# Shaping a minibinder for a CRISPR-associated protein

A phenylalanine on a strand of the target, a bacterial CRISPR-associated protein, offers a binder both a ring to lean against and a backbone to pair with. The binder here is an 85-residue miniprotein. All structures and outcomes below come from computational prediction and assessment of the interface, not from measurement.

Target sequence: MNKLFLIFNHYLTKEQEEEAKNKLDVSQIISLPEDLQNFWCNIPPDIDLTDDMFLGLTQFLIENKSDVQNFCLVQGDFGATVYMVSWCLKNGFIPIYATTKRAVQEIRKPDGSVEIVKFFKHERFRRYIICYV

Starting design: SNMETIKAELTVDPKKDPVIGQAVKFIYENFIDPLKKENNYLEVAEIFVGEVGDVVYAIVYFIKENDKGEEIEVPVLFELKVILQ

Predicted starting complex, target first:
Amino acid sequence: MNKLFLIFNHYLTKEQEEEAKNKLDVSQIISLPEDLQNFWCNIPPDIDLTDDMFLGLTQFLIENKSDVQNFCLVQGDFGATVYMVSWCLKNGFIPIYATTKRAVQEIRKPDGSVEIVKFFKHERFRRYIICYV
Amino acid sequence: SNMETIKAELTVDPKKDPVIGQAVKFIYENFIDPLKKENNYLEVAEIFVGEVGDVVYAIVYFIKENDKGEEIEVPVLFELKVILQ
């Protein structure tokens, strides 16, 4: 059955879970084990990225992939994201991301002032594309 | 590991504002300051929100300082059952 791997630095919202099930026919949503999740959330900002830094993560994906479709929700550090999106496309995984609309809610306080609260509303999952030459 | 989920009912007037906006206002007016005081959260970092059926689901990420003096994001989940007025 279809799997969704979370290479993602947030929790899925319920609306995102429902879209995965209903639009992508995902039967299993897979979070990273703690060590890989910590790696993804803490990409070093002060050194160059190297292929060997991603071996644990890519091995986890290969070992756990389905015979059908394998989606990866990839969002995090820009460089790590580019690496994993490229890796997914070369290895039969479908890299996606969540699009959102940024919206605001005004809150009028008793003193007459207005506070602006910003929030994100999930819109849809979208496949990454790359430019081929 | 230990992620809080807050359940409440939200009465909305669909003629006034979109349900999602009323939900964010409700969360902000009733839960943000108490949660910040109770948990020593510094501020709200991000709010994600969506509607499934008659429930608004939200995740509010708060900024908190850990024992090392580093700022971390801590999620609090909301499930708001929408009651139409």

At the start, the binder's second strand pairs with the backbone of that residue, Phe120. Its first helix covers target Gln105, Ile107, Val117 and Phe119, while its third and fourth strands meet the target loop from His10 to Thr13. Each variant is made from, and compared with, the best design so far, called the working design.

## 1. What happens when binder Ile59 becomes Gln?

Ile59 to Gln is predicted to strengthen binding greatly and enters the working design. On the third strand, isoleucine rests against target Tyr11 and Thr13. Glutamine keeps the Thr13 contact and hydrogen bonds to the backbone of target Leu12. Binder Val24 also gains contact with target Val117, and binder Phe48 with target Thr13. A medium-sized polar side chain may suit this exposed backbone better than a hydrocarbon does.

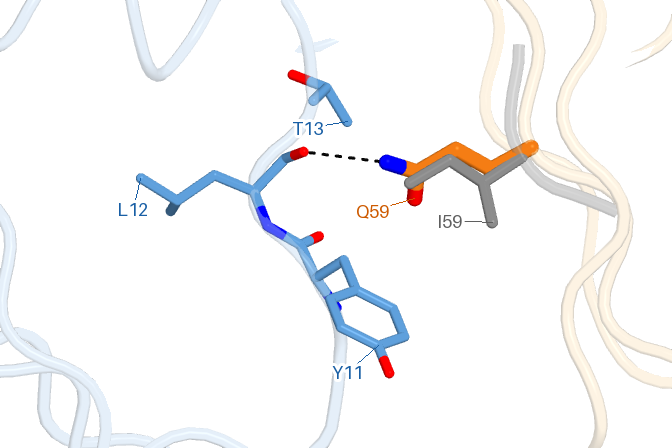
Ile59 to Gln beside target Tyr11, Leu12 and Thr13, with the old side chain gray, the new one orange and target residues blue. Only one of the repeated predictions is pictured each time, with dashes for its possible hydrogen bonds; some don't hold up in repeat predictions, and the text doesn't count them.

## 2. How does binder Phe48 to Met fare?

This variant underperforms by a wide margin in silico. From the second strand, phenylalanine lies against target His10, Thr13 and Phe120. Methionine keeps the latter two and reaches target Thr100, but loses His10. A flexible chain probably cannot replace a flat ring among these aromatic neighbours.

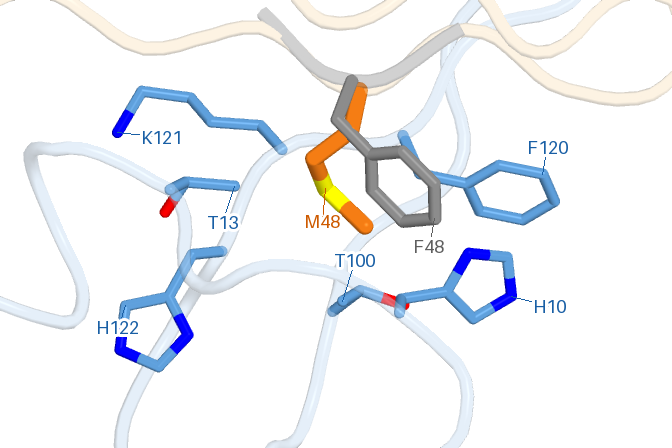
Phe48 to Met with target His10, Thr13, Thr100 and Phe120.

## 3. What does binder Gln59 to Asp do?

The substitution is predicted to be neutral, so Gln59 stays. Aspartate loses the hydrogen bond to target Leu12 and only grazes the loop from Tyr11 to Thr13. That bond alone is therefore unlikely to explain glutamine's advantage over isoleucine.

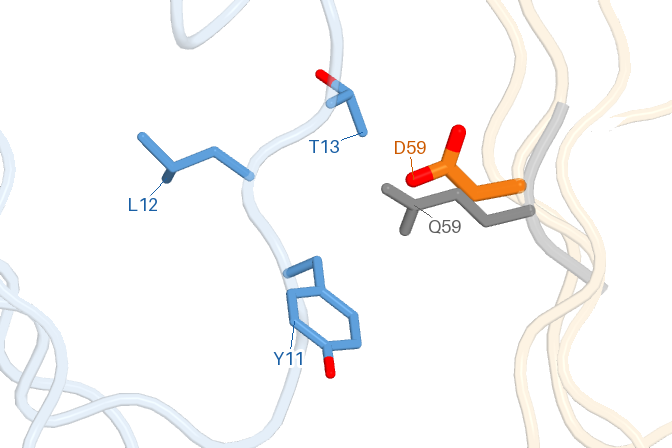
Gln59 to Asp near target Tyr11, Leu12 and Thr13.

## 4. What follows from binder Ile20 to Ser?

Predicted binding is weaker. Isoleucine, in the first helix, contacts target Phe119, and serine touches both Phe119 and Lys121. Hydrogen bonds appear from binder Asp17 to target Gln105 and from binder Glu46 to target His10, while binder Phe48 loses target Thr13. Despite the added contacts, serine may be too small to cover the Phe119 ring well.

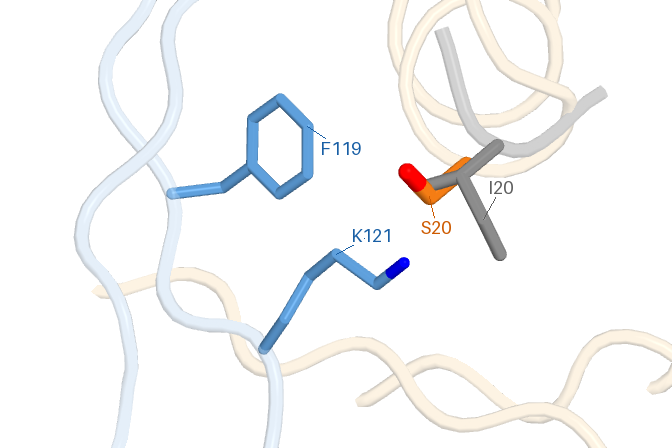
Ile20 to Ser beside target Phe119 and Lys121.

## 5. How does binder Val49 to Ile compare?

Predicted binding is about the same, and Val49 is retained. Either residue sits against target Phe119 and pairs the second strand's backbone with target Phe120. Binder Val52 loses contact with target Glu18, and binder Glu51 loses a backbone hydrogen bond with target Glu15, at no evident cost. Both side chains are hydrophobic, beta-branched and comfortable in strands, which likely explains the tolerance.

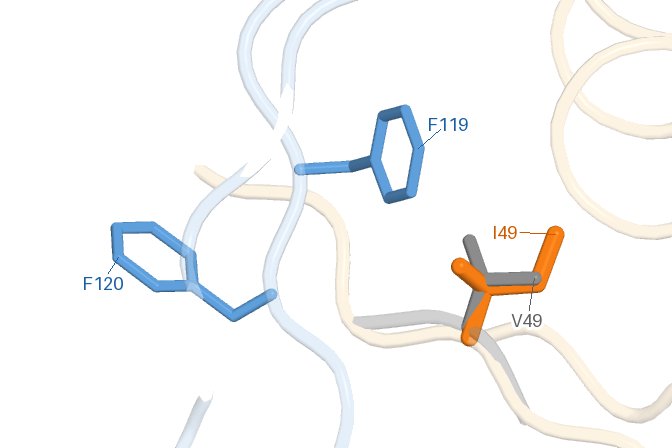
Val49 to Ile with target Phe119 and Phe120.

## 6. What about binder Val49 to Gln?

This substitution is predicted to be strongly deleterious. The variant cannot be placed reliably on the target, so its contacts are unknown. Plausibly, a flexible polar side chain is a poor partner for target Phe119 and unsettles the pairing with Phe120 that valine and isoleucine both support.

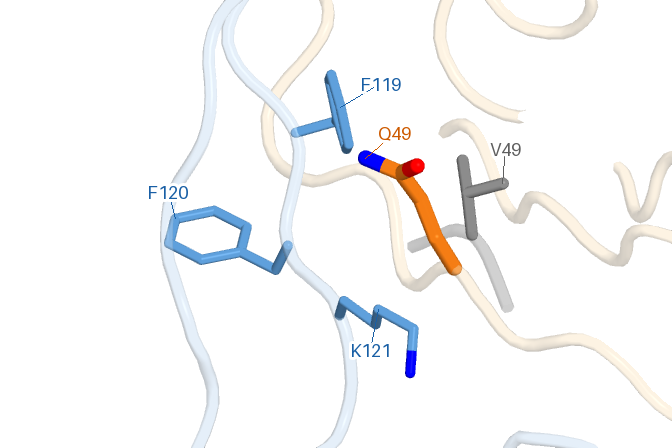
Val49 to Gln, laid onto the working design's pose, near target Phe119, Phe120 and Lys121.

## 7. What is the effect of binder Gln59 to His?

The variant performs about as well as the working design in silico and is not adopted. Histidine leans on target Tyr11 and Thr13 without glutamine's bond to Leu12, and binder Phe48 loses target Thr13. Histidine touches the same residues as the original isoleucine, which suggests that its polarity matters more than a particular contact.

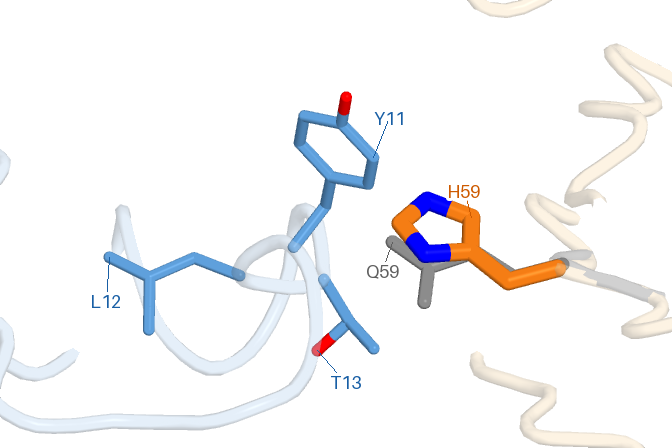
Gln59 to His beside target Tyr11, Leu12 and Thr13.

## 8. What happens when binder Phe48 becomes Val?

Phe48 to Val is predicted to weaken binding sharply. Valine loses target His10 and only brushes Thr13 and Phe120, apparently too short to fill the ring's place. Helix contacts shift too: binder Val24 loses target Val117, and gains such as a hydrogen bond from binder Tyr28 to target Glu115 do not compensate.

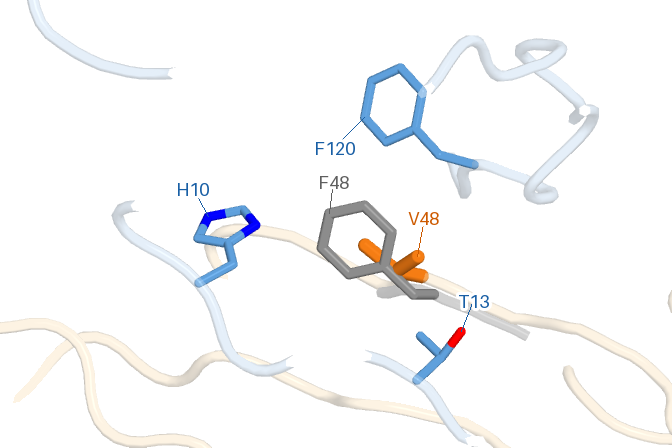
Phe48 to Val with target His10, Thr13 and Phe120.

## 9. How does binder Gln59 to Lys fare?

Predicted binding is far weaker. No dependable arrangement of the complex emerges to compare with glutamine's contacts at target Leu12 and Thr13. Since aspartate and histidine are tolerated, lysine's length or positive charge may be the difficulty.

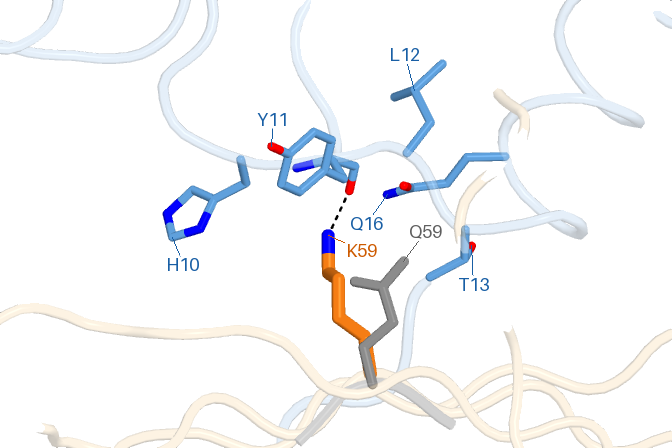
Gln59 to Lys near target His10, Tyr11, Leu12, Thr13 and Gln16.

## 10. What does binder Glu73 to Ser do?

It is predicted to be neutral, and Glu73 remains. This fourth-strand glutamate only skims target His10, and serine makes no consistent contact, as befits a peripheral position. Elsewhere, binder Glu46 gains a hydrogen bond to target His10, while binder Glu51 loses its bond with target Glu15.

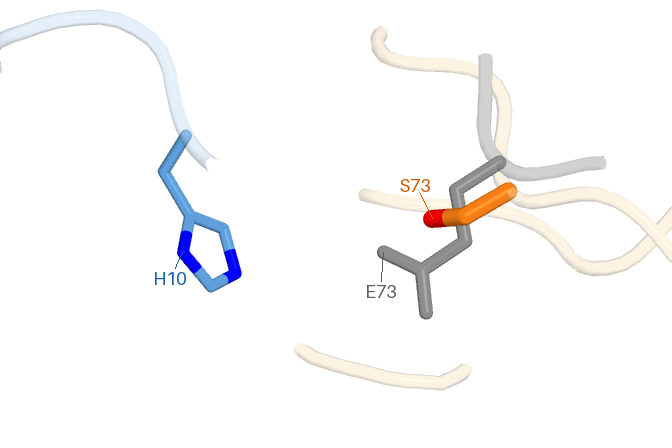
Glu73 to Ser near target His10.

## 11. How does binder Ile47 to Tyr compare?

Predicted binding hardly changes, so Ile47 stays. Tyrosine preserves this second-strand position's contact with target Phe119 and backbone pairing with Phe120, and also reaches Val117. Other contacts appear, including binder Glu29 with target Ile107. There seems to be room for a larger residue, though the added contacts bring no clear benefit.

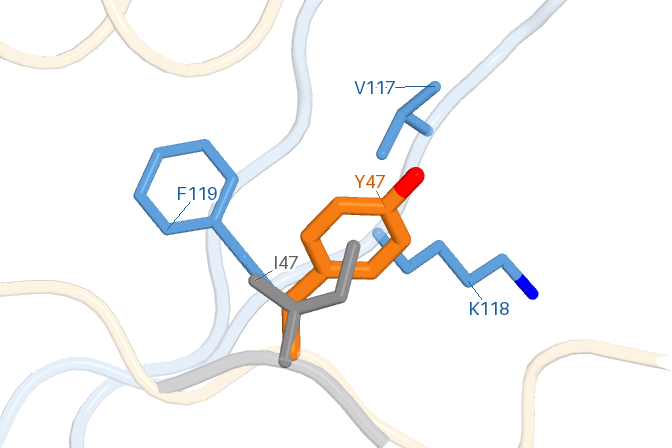
Ile47 to Tyr beside target Val117, Lys118 and Phe119.

## 12. What follows from binder Tyr28 to Met?

The variant roughly matches the working design in silico, and Tyr28 is kept. From the first helix, both side chains cover target Ile107 and Val117. This aliphatic patch appears to need hydrophobic surface without requiring a ring.

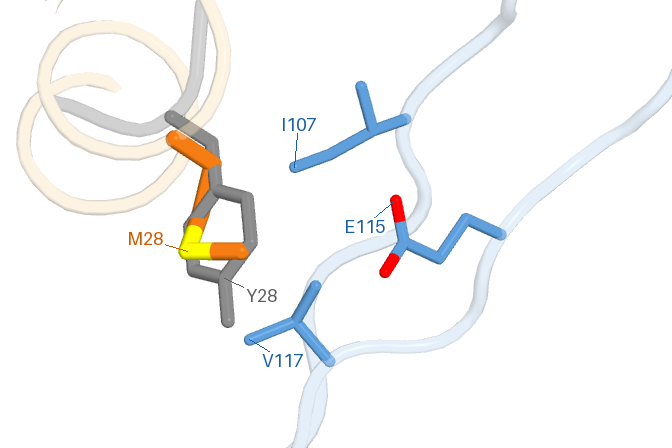
Tyr28 to Met with target Ile107, Glu115 and Val117.

## 13. What is the effect of binder Phe48 to Glu?

The substitution is predicted to be highly deleterious. Glutamate hydrogen bonds to target His10 but gives up the ring's packing against His10, Thr13 and Phe120. Among other shifts, binder Gln59 loses its bond to target Leu12. Taken with methionine and valine, this points to a need for broad aromatic packing here.

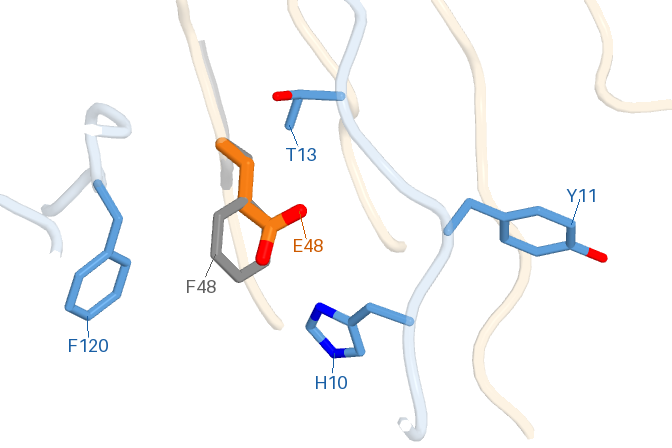
Phe48 to Glu with target His10, Tyr11, Thr13 and Phe120.

## 14. What happens when binder Glu46 becomes Arg?

Glu46 to Arg underperforms severely in silico. The second-strand glutamate makes only glancing contact with target His10. Arginine instead lies against target Glu15 and forms a salt bridge with it, with the binder docked differently. The new charge pair probably does not repay disturbing the original arrangement.

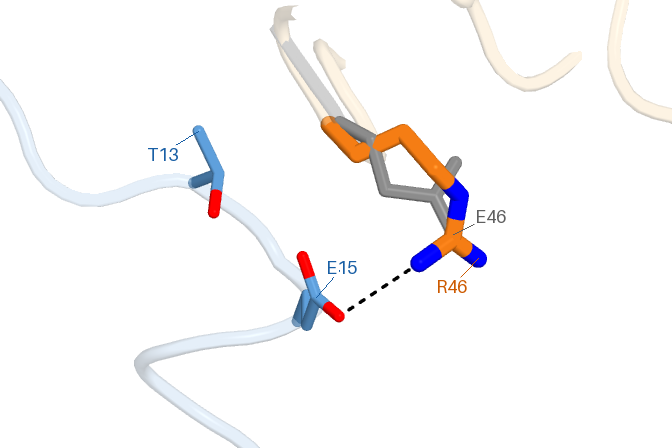
Glu46 to Arg near target Thr13 and Glu15, with the old binder laid onto the new pose.

## 15. How does binder Gln59 to Asn fare?

It is predicted to weaken binding. The shorter amide keeps the Thr13 contact and Leu12 bond on the target and adds a hydrogen bond to the Tyr11 backbone. Binder Phe48 loses target Thr13, but that also happens with the tolerated histidine. The contacts do not explain this result.

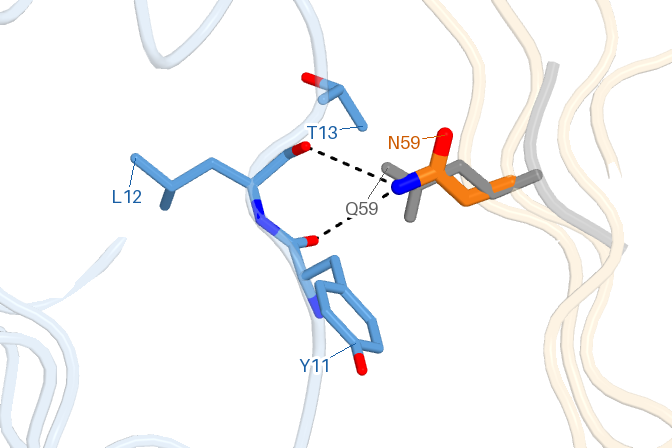
Gln59 to Asn beside target Tyr11, Leu12 and Thr13.

## 16. What does binder Ile20 to Glu do?

This variant outperforms the working design in silico and replaces it. Glutamate maintains the contact with target Phe119 and forms a salt bridge with Lys121, although it also approaches the like charge of target Glu15. Binder Asp17 gains a hydrogen bond to target Gln105, and binder Glu51 loses its bond with Glu15. Unlike serine, glutamate may be long enough to cover the ring while delivering a charge to the lysine.

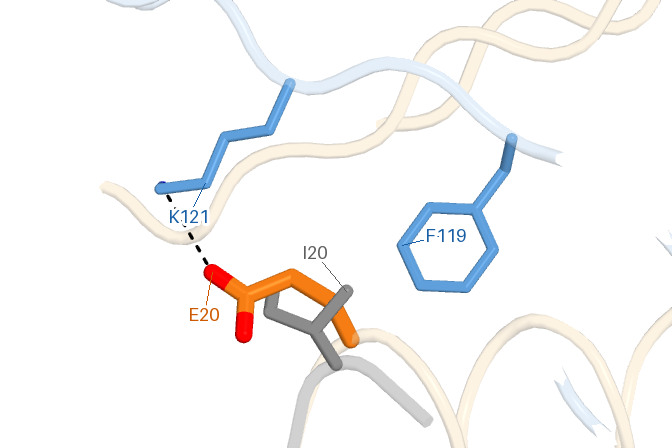
Ile20 to Glu with target Phe119 and Lys121.

## 17. What follows from binder Asp17 to Ser?

The substitution is predicted to be neutral and is not carried forward. Serine at this loop position drops the hydrogen bond to target Gln105 and finds no lasting partner, while binder Glu20 gains packing against target Lys121. The Gln105 bond seems dispensable, so it is unlikely to be the main source of Glu20's benefit.

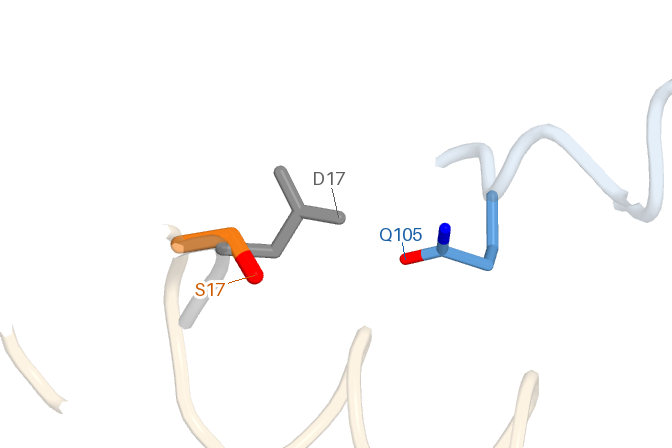
Asp17 to Ser near target Gln105.

## What this target wants from a binder

The best design overall carries Ile59 to Gln and Ile20 to Glu. Its predicted binding is far stronger than the starting design's, and its interface is modelled with confidence.

Final design: SNMETIKAELTVDPKKDPVEGQAVKFIYENFIDPLKKENNYLEVAEIFVGEVGDVVYAQVYFIKENDKGEEIEVPVLFELKVILQ

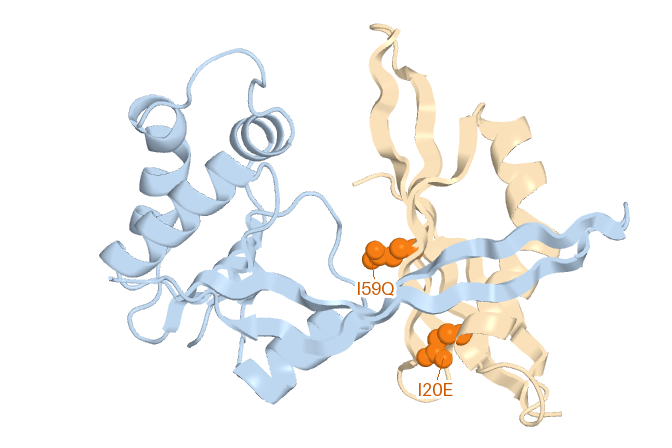
The final complex, with the target pale blue, the binder pale orange and the substituted side chains, Glu20 and Gln59, as orange spheres.

The predictions favor a binder strand that pairs with target Phe120 through positions 47 and 49 and lays hydrophobic side chains against Phe119. Isoleucine or tyrosine serves at 47, and valine or isoleucine at 49. Between them, phenylalanine is by far the best residue tried at 48, where it spans target His10, Thr13 and Phe120.

On the binder helix, they favor glutamate at 20, within reach of target Lys121, and accept tyrosine or methionine at 28, over target Ile107 and Val117. At binder position 59, facing the target loop, glutamine, histidine and aspartate do comparably well, asparagine less well, and isoleucine and lysine much worse. Binder positions 17 and 73 tolerate serine.

The binder changes to avoid, by these predictions, are removing the ring at 48, placing glutamine at 49, shrinking 20 to serine, and introducing a long, positively charged side chain at 46 or 59. An added hydrogen bond or salt bridge looks most useful when the existing packing and pose survive with it.